Interviewer: How does a small helical binder grip a surface where greasy methionines and leucines lie among charged side chains? That is the problem posed by this site on a Bro-N domain-containing protein from Oceanospirillum.

The target is: MTIAFYKDTGIQFEEIEGQPCATAQNIGEVLGYKNADEDIQALYQRHQDEFDPDMIQEVPVITAGGVEHTRLFSLRGVSLLVMLSEQQEAGAFRERILSFTAEQLSRMC

The starting minibinder, 78 residues long, is: SSRREQRRMVLDALDEFLELISDVDDEDLRALRSRAVRELVRIFDRVDDLEEFKRRFDEKFEELKRELRRMKRRILAQ

Predicted structure:
Amino acid sequence: MTIAFYKDTGIQFEEIEGQPCATAQNIGEVLGYKNADEDIQALYQRHQDEFDPDMIQEVPVITAGGVEHTRLFSLRGVSLLVMLSEQQEAGAFRERILSFTAEQLSRMC
Amino acid sequence: SSRREQRRMVLDALDEFLELISDVDDEDLRALRSRAVRELVRIFDRVDDLEEFKRRFDEKFEELKRELRRMKRRILAQ
């Protein structure tokens, strides 16, 4: 598992199978949600049919109760979440995150 | 909803910008693409009406594609 991060947005990306992915917790913190993980997961669930398959990465996590899966968001997934968000901070970050996403995708090509 | 269509238009534009300059490795061209993305995002943030959004977005998108293509041509001509 490879870790990547993006210092100028506050979003930290981990490389999962060659794709930069971010957690709901980190995305929610940057966007100013009070219950970051829960609020981003709820936002995703309300708009689930809008997400393309390459926007989501399910990652297995070993817990005391067995294997559970954690949902991570690719660069394209983060872009959509930022456009979906009604948080006031989202406007300030949309320009930077979407610009950063486009730049990072071109470097991966 | 109209907002869903607008979000899809932004995502598609980002994909097209990536494709337009994917074959040229130039920092100034990538910087221009980043500015182009920011200009489209500003329309998304400021225009709620779908018809006005489409008109302003399509006009700006074509303008920005022309700017990207023009810079690409200059870089390739060097």

Designer: It has to cover the nonpolar groups while giving nearby charges suitable partners. Its first helix lies against the target's E50, R76 and M83, and its second against the target's R94, E95 and L98. All structures and binding changes here are computed, not measured.

Interviewer: How does the binder's F44L variant compare with the starting design, our incumbent?

Designer: It is predicted to bind about as well, so the incumbent stays. F44, on the second helix, rests against the target's M83 and R94. Leucine keeps only the methionine contact, which suggests that a smaller hydrophobic group is enough.

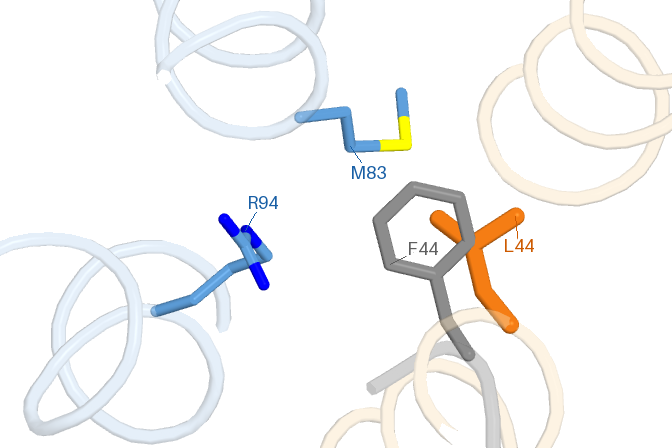
F44L beside the target's M83 and R94, with the old side chain gray, the new one orange and target residues blue. Each close-up shows one of several predicted models, with close polar atoms joined by dashes; the description keeps to bonds found in a majority of the models.

Interviewer: Tighter or looser binding after R8G?

Designer: Neither, really, in the prediction. R8, on the first helix, hydrogen-bonds to the backbone of the target's E50 and pairs with its D52, but also sits near its positive R76. Glycine gives up attraction and repulsion together, and they may roughly cancel.

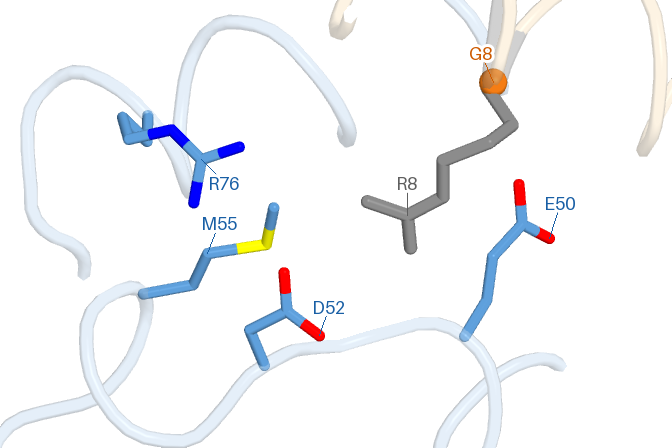
R8G with the target's E50, D52, M55 and R76.

Interviewer: Is E27N expected to enhance or reduce affinity?

Designer: It is expected to do neither. Neither glutamate nor asparagine at this second-helix position makes a lasting contact with the target, so the charge seems to matter little.

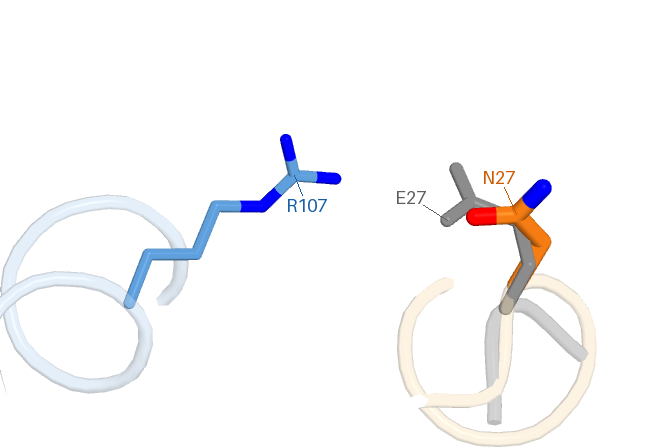
E27N with the target's R107.

Interviewer: Would you label R38T beneficial, detrimental or neutral?

Designer: Neutral, as modelled. R38, on the second helix, leans on the target's E95. Threonine keeps that contact and adds a hydrogen bond to the target's S99, without enough benefit to displace the incumbent.

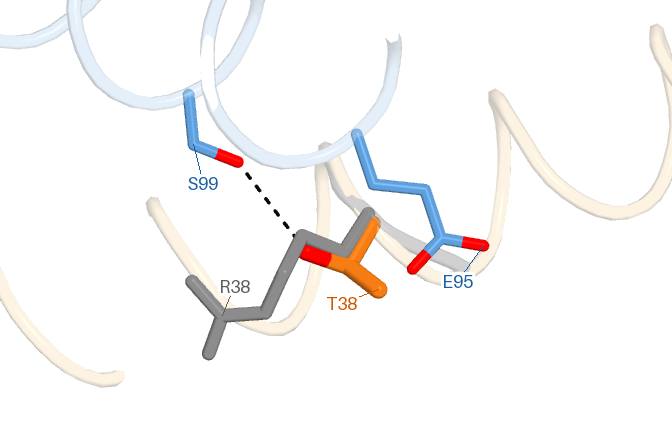
R38T with the target's E95 and S99.

Interviewer: Describe how L11A binds relative to the incumbent.

Designer: It is predicted to bind far more weakly. L11, on the first helix, covers the target's M83, whereas alanine only grazes R76, S79 and M83. The binder's D12 gains a salt bridge to the target's R76, but L18, V37 and V41 each lose some packing. The leucine's bulk probably helps seat both helices.

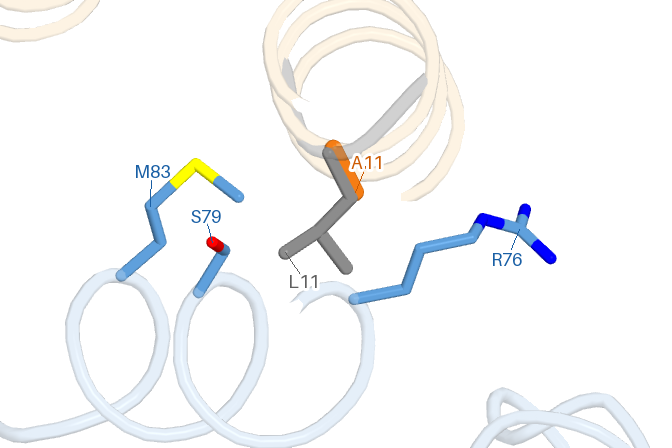
L11A with the target's R76, S79 and M83, the old binder laid onto the new pose.

Interviewer: Does R7K tighten or loosen binding?

Designer: The prediction is much looser. R7, on the first helix, forms a salt bridge with the target's E50 and lies against its L80, M83 and L84. Lysine keeps all of that, though the binder's R4 loses its hydrogen bond to the target's D49 backbone. The contacts hardly explain so large a drop; perhaps arginine's broad, flat guanidinium group fits better.

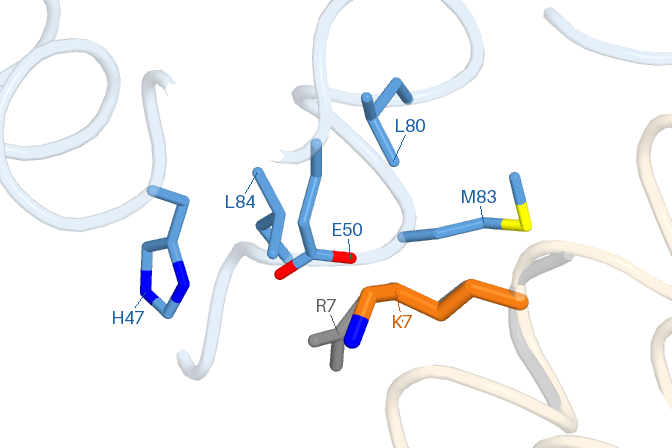
R7K with the target's H47, E50, L80, M83 and L84.

Interviewer: What is the expected effect of V10G on affinity?

Designer: A reduction is expected. V10, on the first helix, sits against the target's M83, which glycine scarcely reaches. The binder's L11 picks up the target's M55, but R4 loses its backbone hydrogen bond. Less cover for the methionine and a more flexible helix could both contribute.

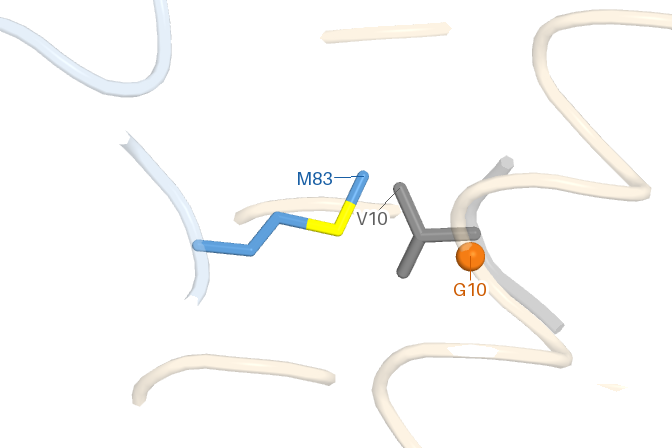
V10G with the target's M83.

Interviewer: Which label fits D15W: beneficial, detrimental or neutral?

Designer: Neutral, by the prediction. D15, on the first helix, makes a salt bridge with the target's R76. Tryptophan instead lays its ring against that arginine and the target's L105, apparently replacing charge pairing with packing of similar worth. The incumbent keeps aspartate.

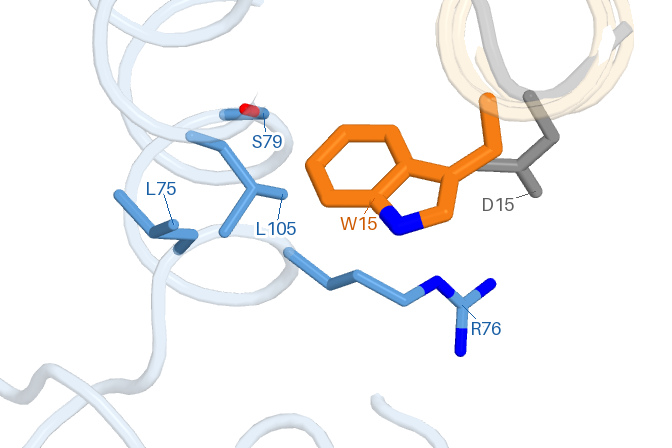
D15W with the target's L75, R76, S79 and L105.

Interviewer: How does R7N bind compared with the incumbent?

Designer: Far more weakly, according to the model. Short, uncharged asparagine touches the target's L80 but loses arginine's salt bridge to E50 and its contacts with M83 and L84. It seems to lack both the reach and the charge for this spot.

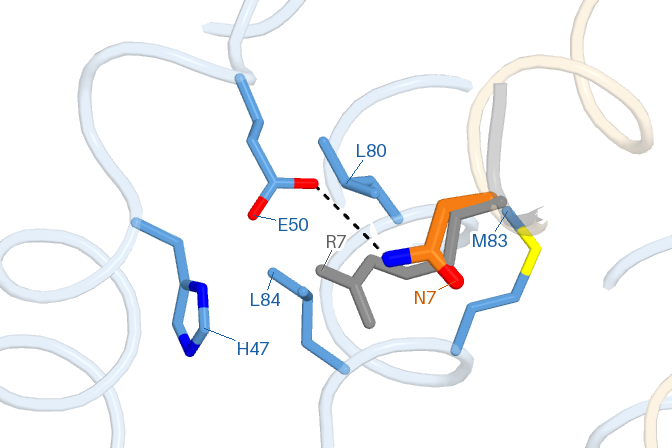
R7N with the target's H47, E50, L80, M83 and L84.

Interviewer: Tighter or looser after R7M?

Designer: Much looser is the prediction, and the model cannot place this binder reliably, so there are no new contacts to read. Methionine is long and nonpolar like arginine's stem, but cannot form the salt bridge to the target's E50.

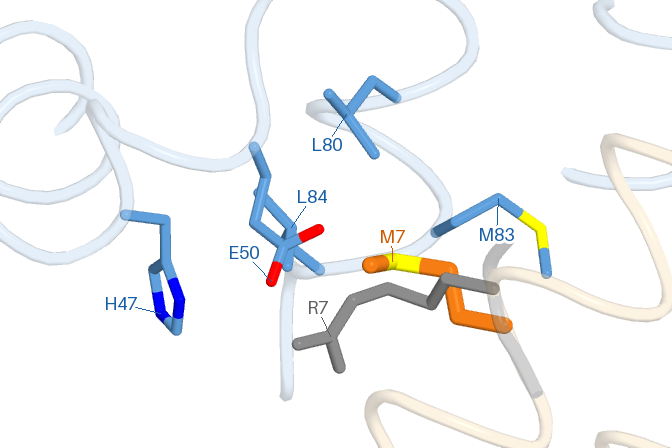
R7M with the target's H47, E50, L80, M83 and L84.

Interviewer: Should we expect V10E to raise or lower affinity?

Designer: Expect it to lower affinity sharply. No trustworthy bound arrangement emerges, so the explanation is an inference: glutamate brings a charge to where valine meets the target's M83, and shielding that charge from water would be costly.

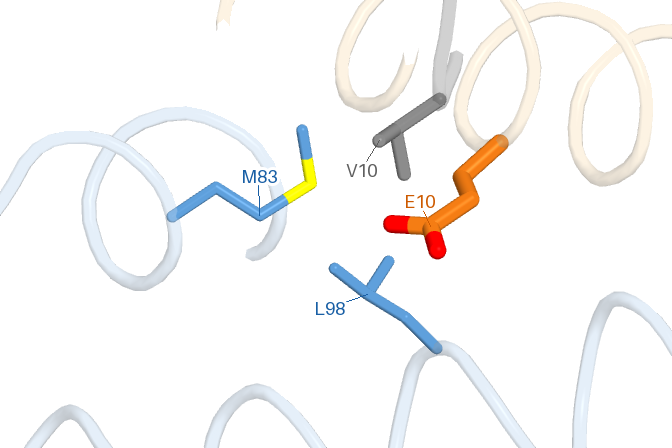
V10E with the target's M83 and L98.

Interviewer: Choose a label for F44Q.

Designer: Detrimental, as computed. Where phenylalanine contacts the target's M83 and R94, glutamine only brushes M83, and the binder's L14 loses touch with the target's L98. Since leucine is tolerated here, hydrophobic character appears to matter more than the ring.

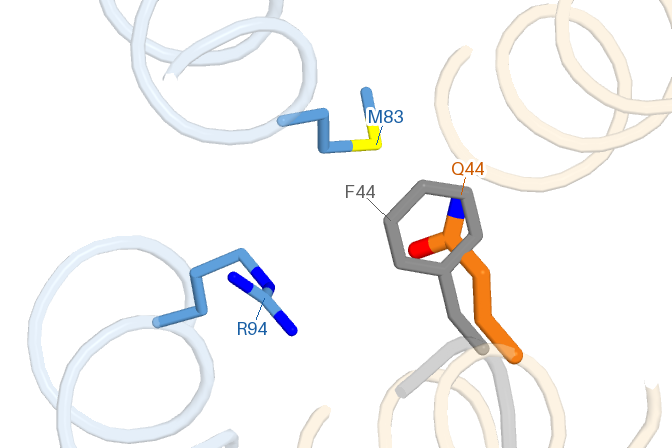
F44Q with the target's M83 and R94.

Interviewer: How does the R7L variant compare?

Designer: It is predicted to bind far more weakly, and its placement is uncertain. Leucine might suit the target's L80, M83 and L84, but offers E50 nothing. With lysine, asparagine and methionine also falling short, the site seems to need arginine's particular combination of length, shape and charge.

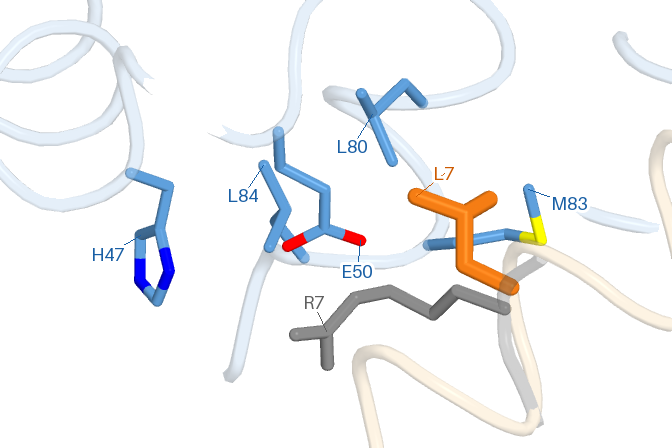
R7L with the target's H47, E50, L80, M83 and L84, the variant laid onto the earlier design's pose.

Interviewer: Is binding tighter or looser with L11Y?

Designer: Tighter, in the prediction, and this variant becomes the incumbent. Tyrosine keeps leucine's contact with the target's M83, extends to M55 and R76, and hydrogen-bonds to the R76 backbone. The binder's L14 also reaches the target's A102, while R8 loses its polar contacts and R7 leaves the target's L80. The ring probably fills space that leucine leaves open, with the hydroxyl anchoring it. That fits alanine's poor showing here.

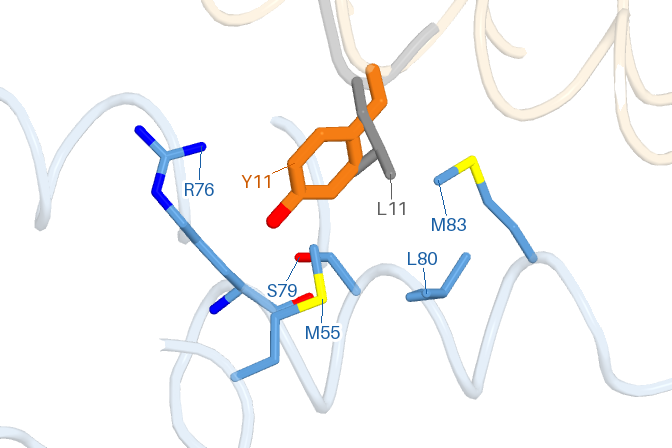
L11Y with the target's M55, R76, S79, L80 and M83.

Interviewer: With Y11 carried forward, is R30K expected to enhance or reduce affinity?

Designer: Neither is expected. In this incumbent, R30 on the second helix forms a salt bridge with the target's E103. Lysine makes no persistent contact, and the binder's R33 loses its own bridge to E103. These pairings appear dispensable, perhaps because water competes well for them.

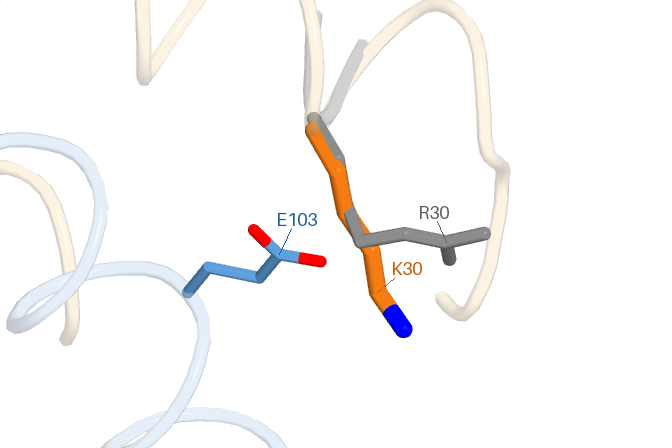
R30K with the target's E103.

Interviewer: Beneficial, detrimental or neutral for D45Y?

Designer: Strongly detrimental, as modelled, with no dependable docking geometry. D45, on the second helix, lies against the target's R94 and pairs with its charge. Tyrosine removes the negative charge and adds bulk, and either could be responsible.

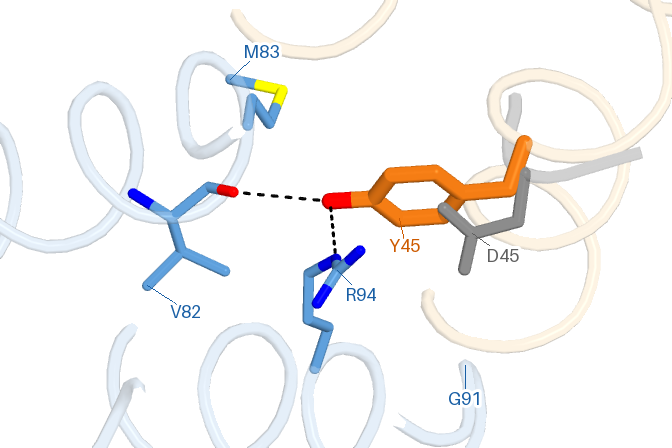
D45Y with the target's V82, M83, G91 and R94.

Interviewer: Describe binding after D15S.

Designer: It is predicted to be far weaker than the incumbent's. Serine loses the salt bridge to the target's R76 and puts nothing in its place. Tryptophan, tolerated before Y11 was introduced, at least packs against that arginine. The position seems to need some way of engaging it.

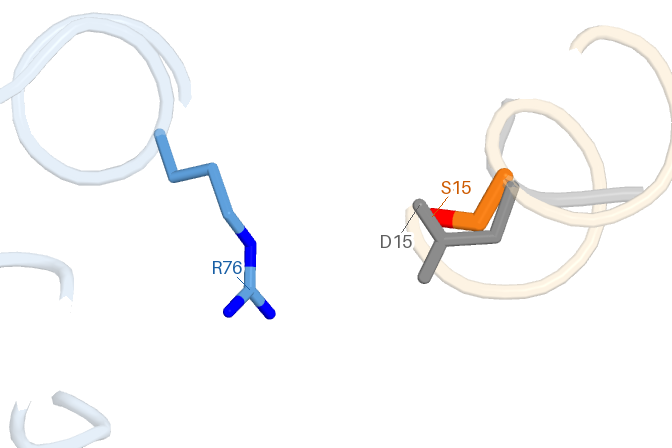
D15S with the target's R76.

Interviewer: Tighter or looser after V37T?

Designer: Looser, the model says. On the second helix, threonine touches the target's L98 and S99 just as valine does. The binder's R33 and S34 gain hydrogen bonds to the target's S99 backbone, but L14 shifts from the target's A102 to L98, and L18 loses A102 and L105. A hydroxyl in place of a methyl may unsettle this hydrophobic patch.

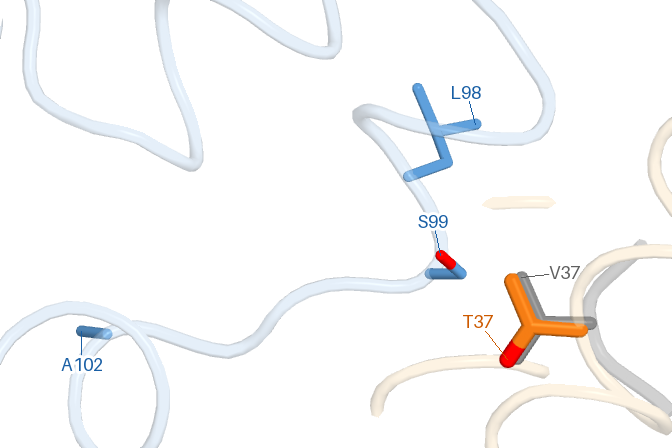
V37T with the target's L98, S99 and A102.

Interviewer: Is S1D expected to be affinity-enhancing or affinity-reducing?

Designer: It is expected to be enhancing, and it becomes the incumbent. Neither residue at the binder's N-terminal tip holds a contact with the target, so the interface does not explain the gain. Aspartate might stabilize the start of the positively charged first helix, but that is conjecture.

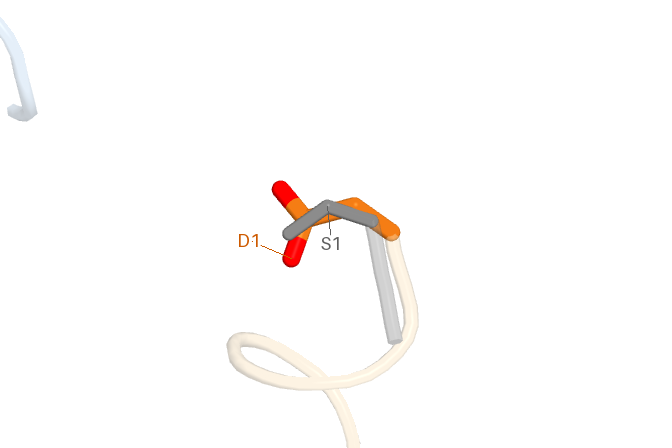
S1D, with no target residue close enough to be drawn.

Interviewer: Which design is best overall?

Designer: The one carrying L11Y+S1D. It is predicted to bind far better than the start, with a confidently modelled interface in which Y11 also reaches the target's L80.

Its sequence is: DSRREQRRMVYDALDEFLELISDVDDEDLRALRSRAVRELVRIFDRVDDLEEFKRRFDEKFEELKRELRRMKRRILAQ

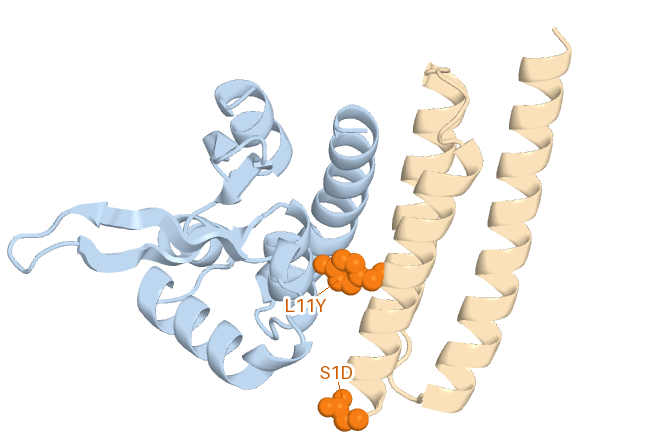
The whole final complex, with the target pale blue, the binder pale orange and side chains that differ from the start as orange spheres.

Interviewer: So what does this target want from a binder?

Designer: The predictions favor nonpolar cover around the target's M83, flanked by well-placed charges. On the binder's first helix, that means arginine at 7 for the target's E50, valine at 10, and tyrosine at 11 to pack and hydrogen-bond to the target backbone. Position 15 should engage the target's R76, with aspartate or possibly tryptophan.

On the second helix, they favor valine at 37 against the target's L98, phenylalanine or leucine at 44, and aspartate at 45 facing the target's R94. Binder positions 8, 27, 30 and 38 tolerate the mutations tried, and aspartate at 1 is favored for unclear reasons.

They argue against replacing the binder's R7, even with lysine, shrinking 10 or 11, and putting glutamate at 10, threonine at 37 or glutamine at 44. Serine at 15 and tyrosine at 45, which each remove the charged partner of a target arginine, are also to be avoided.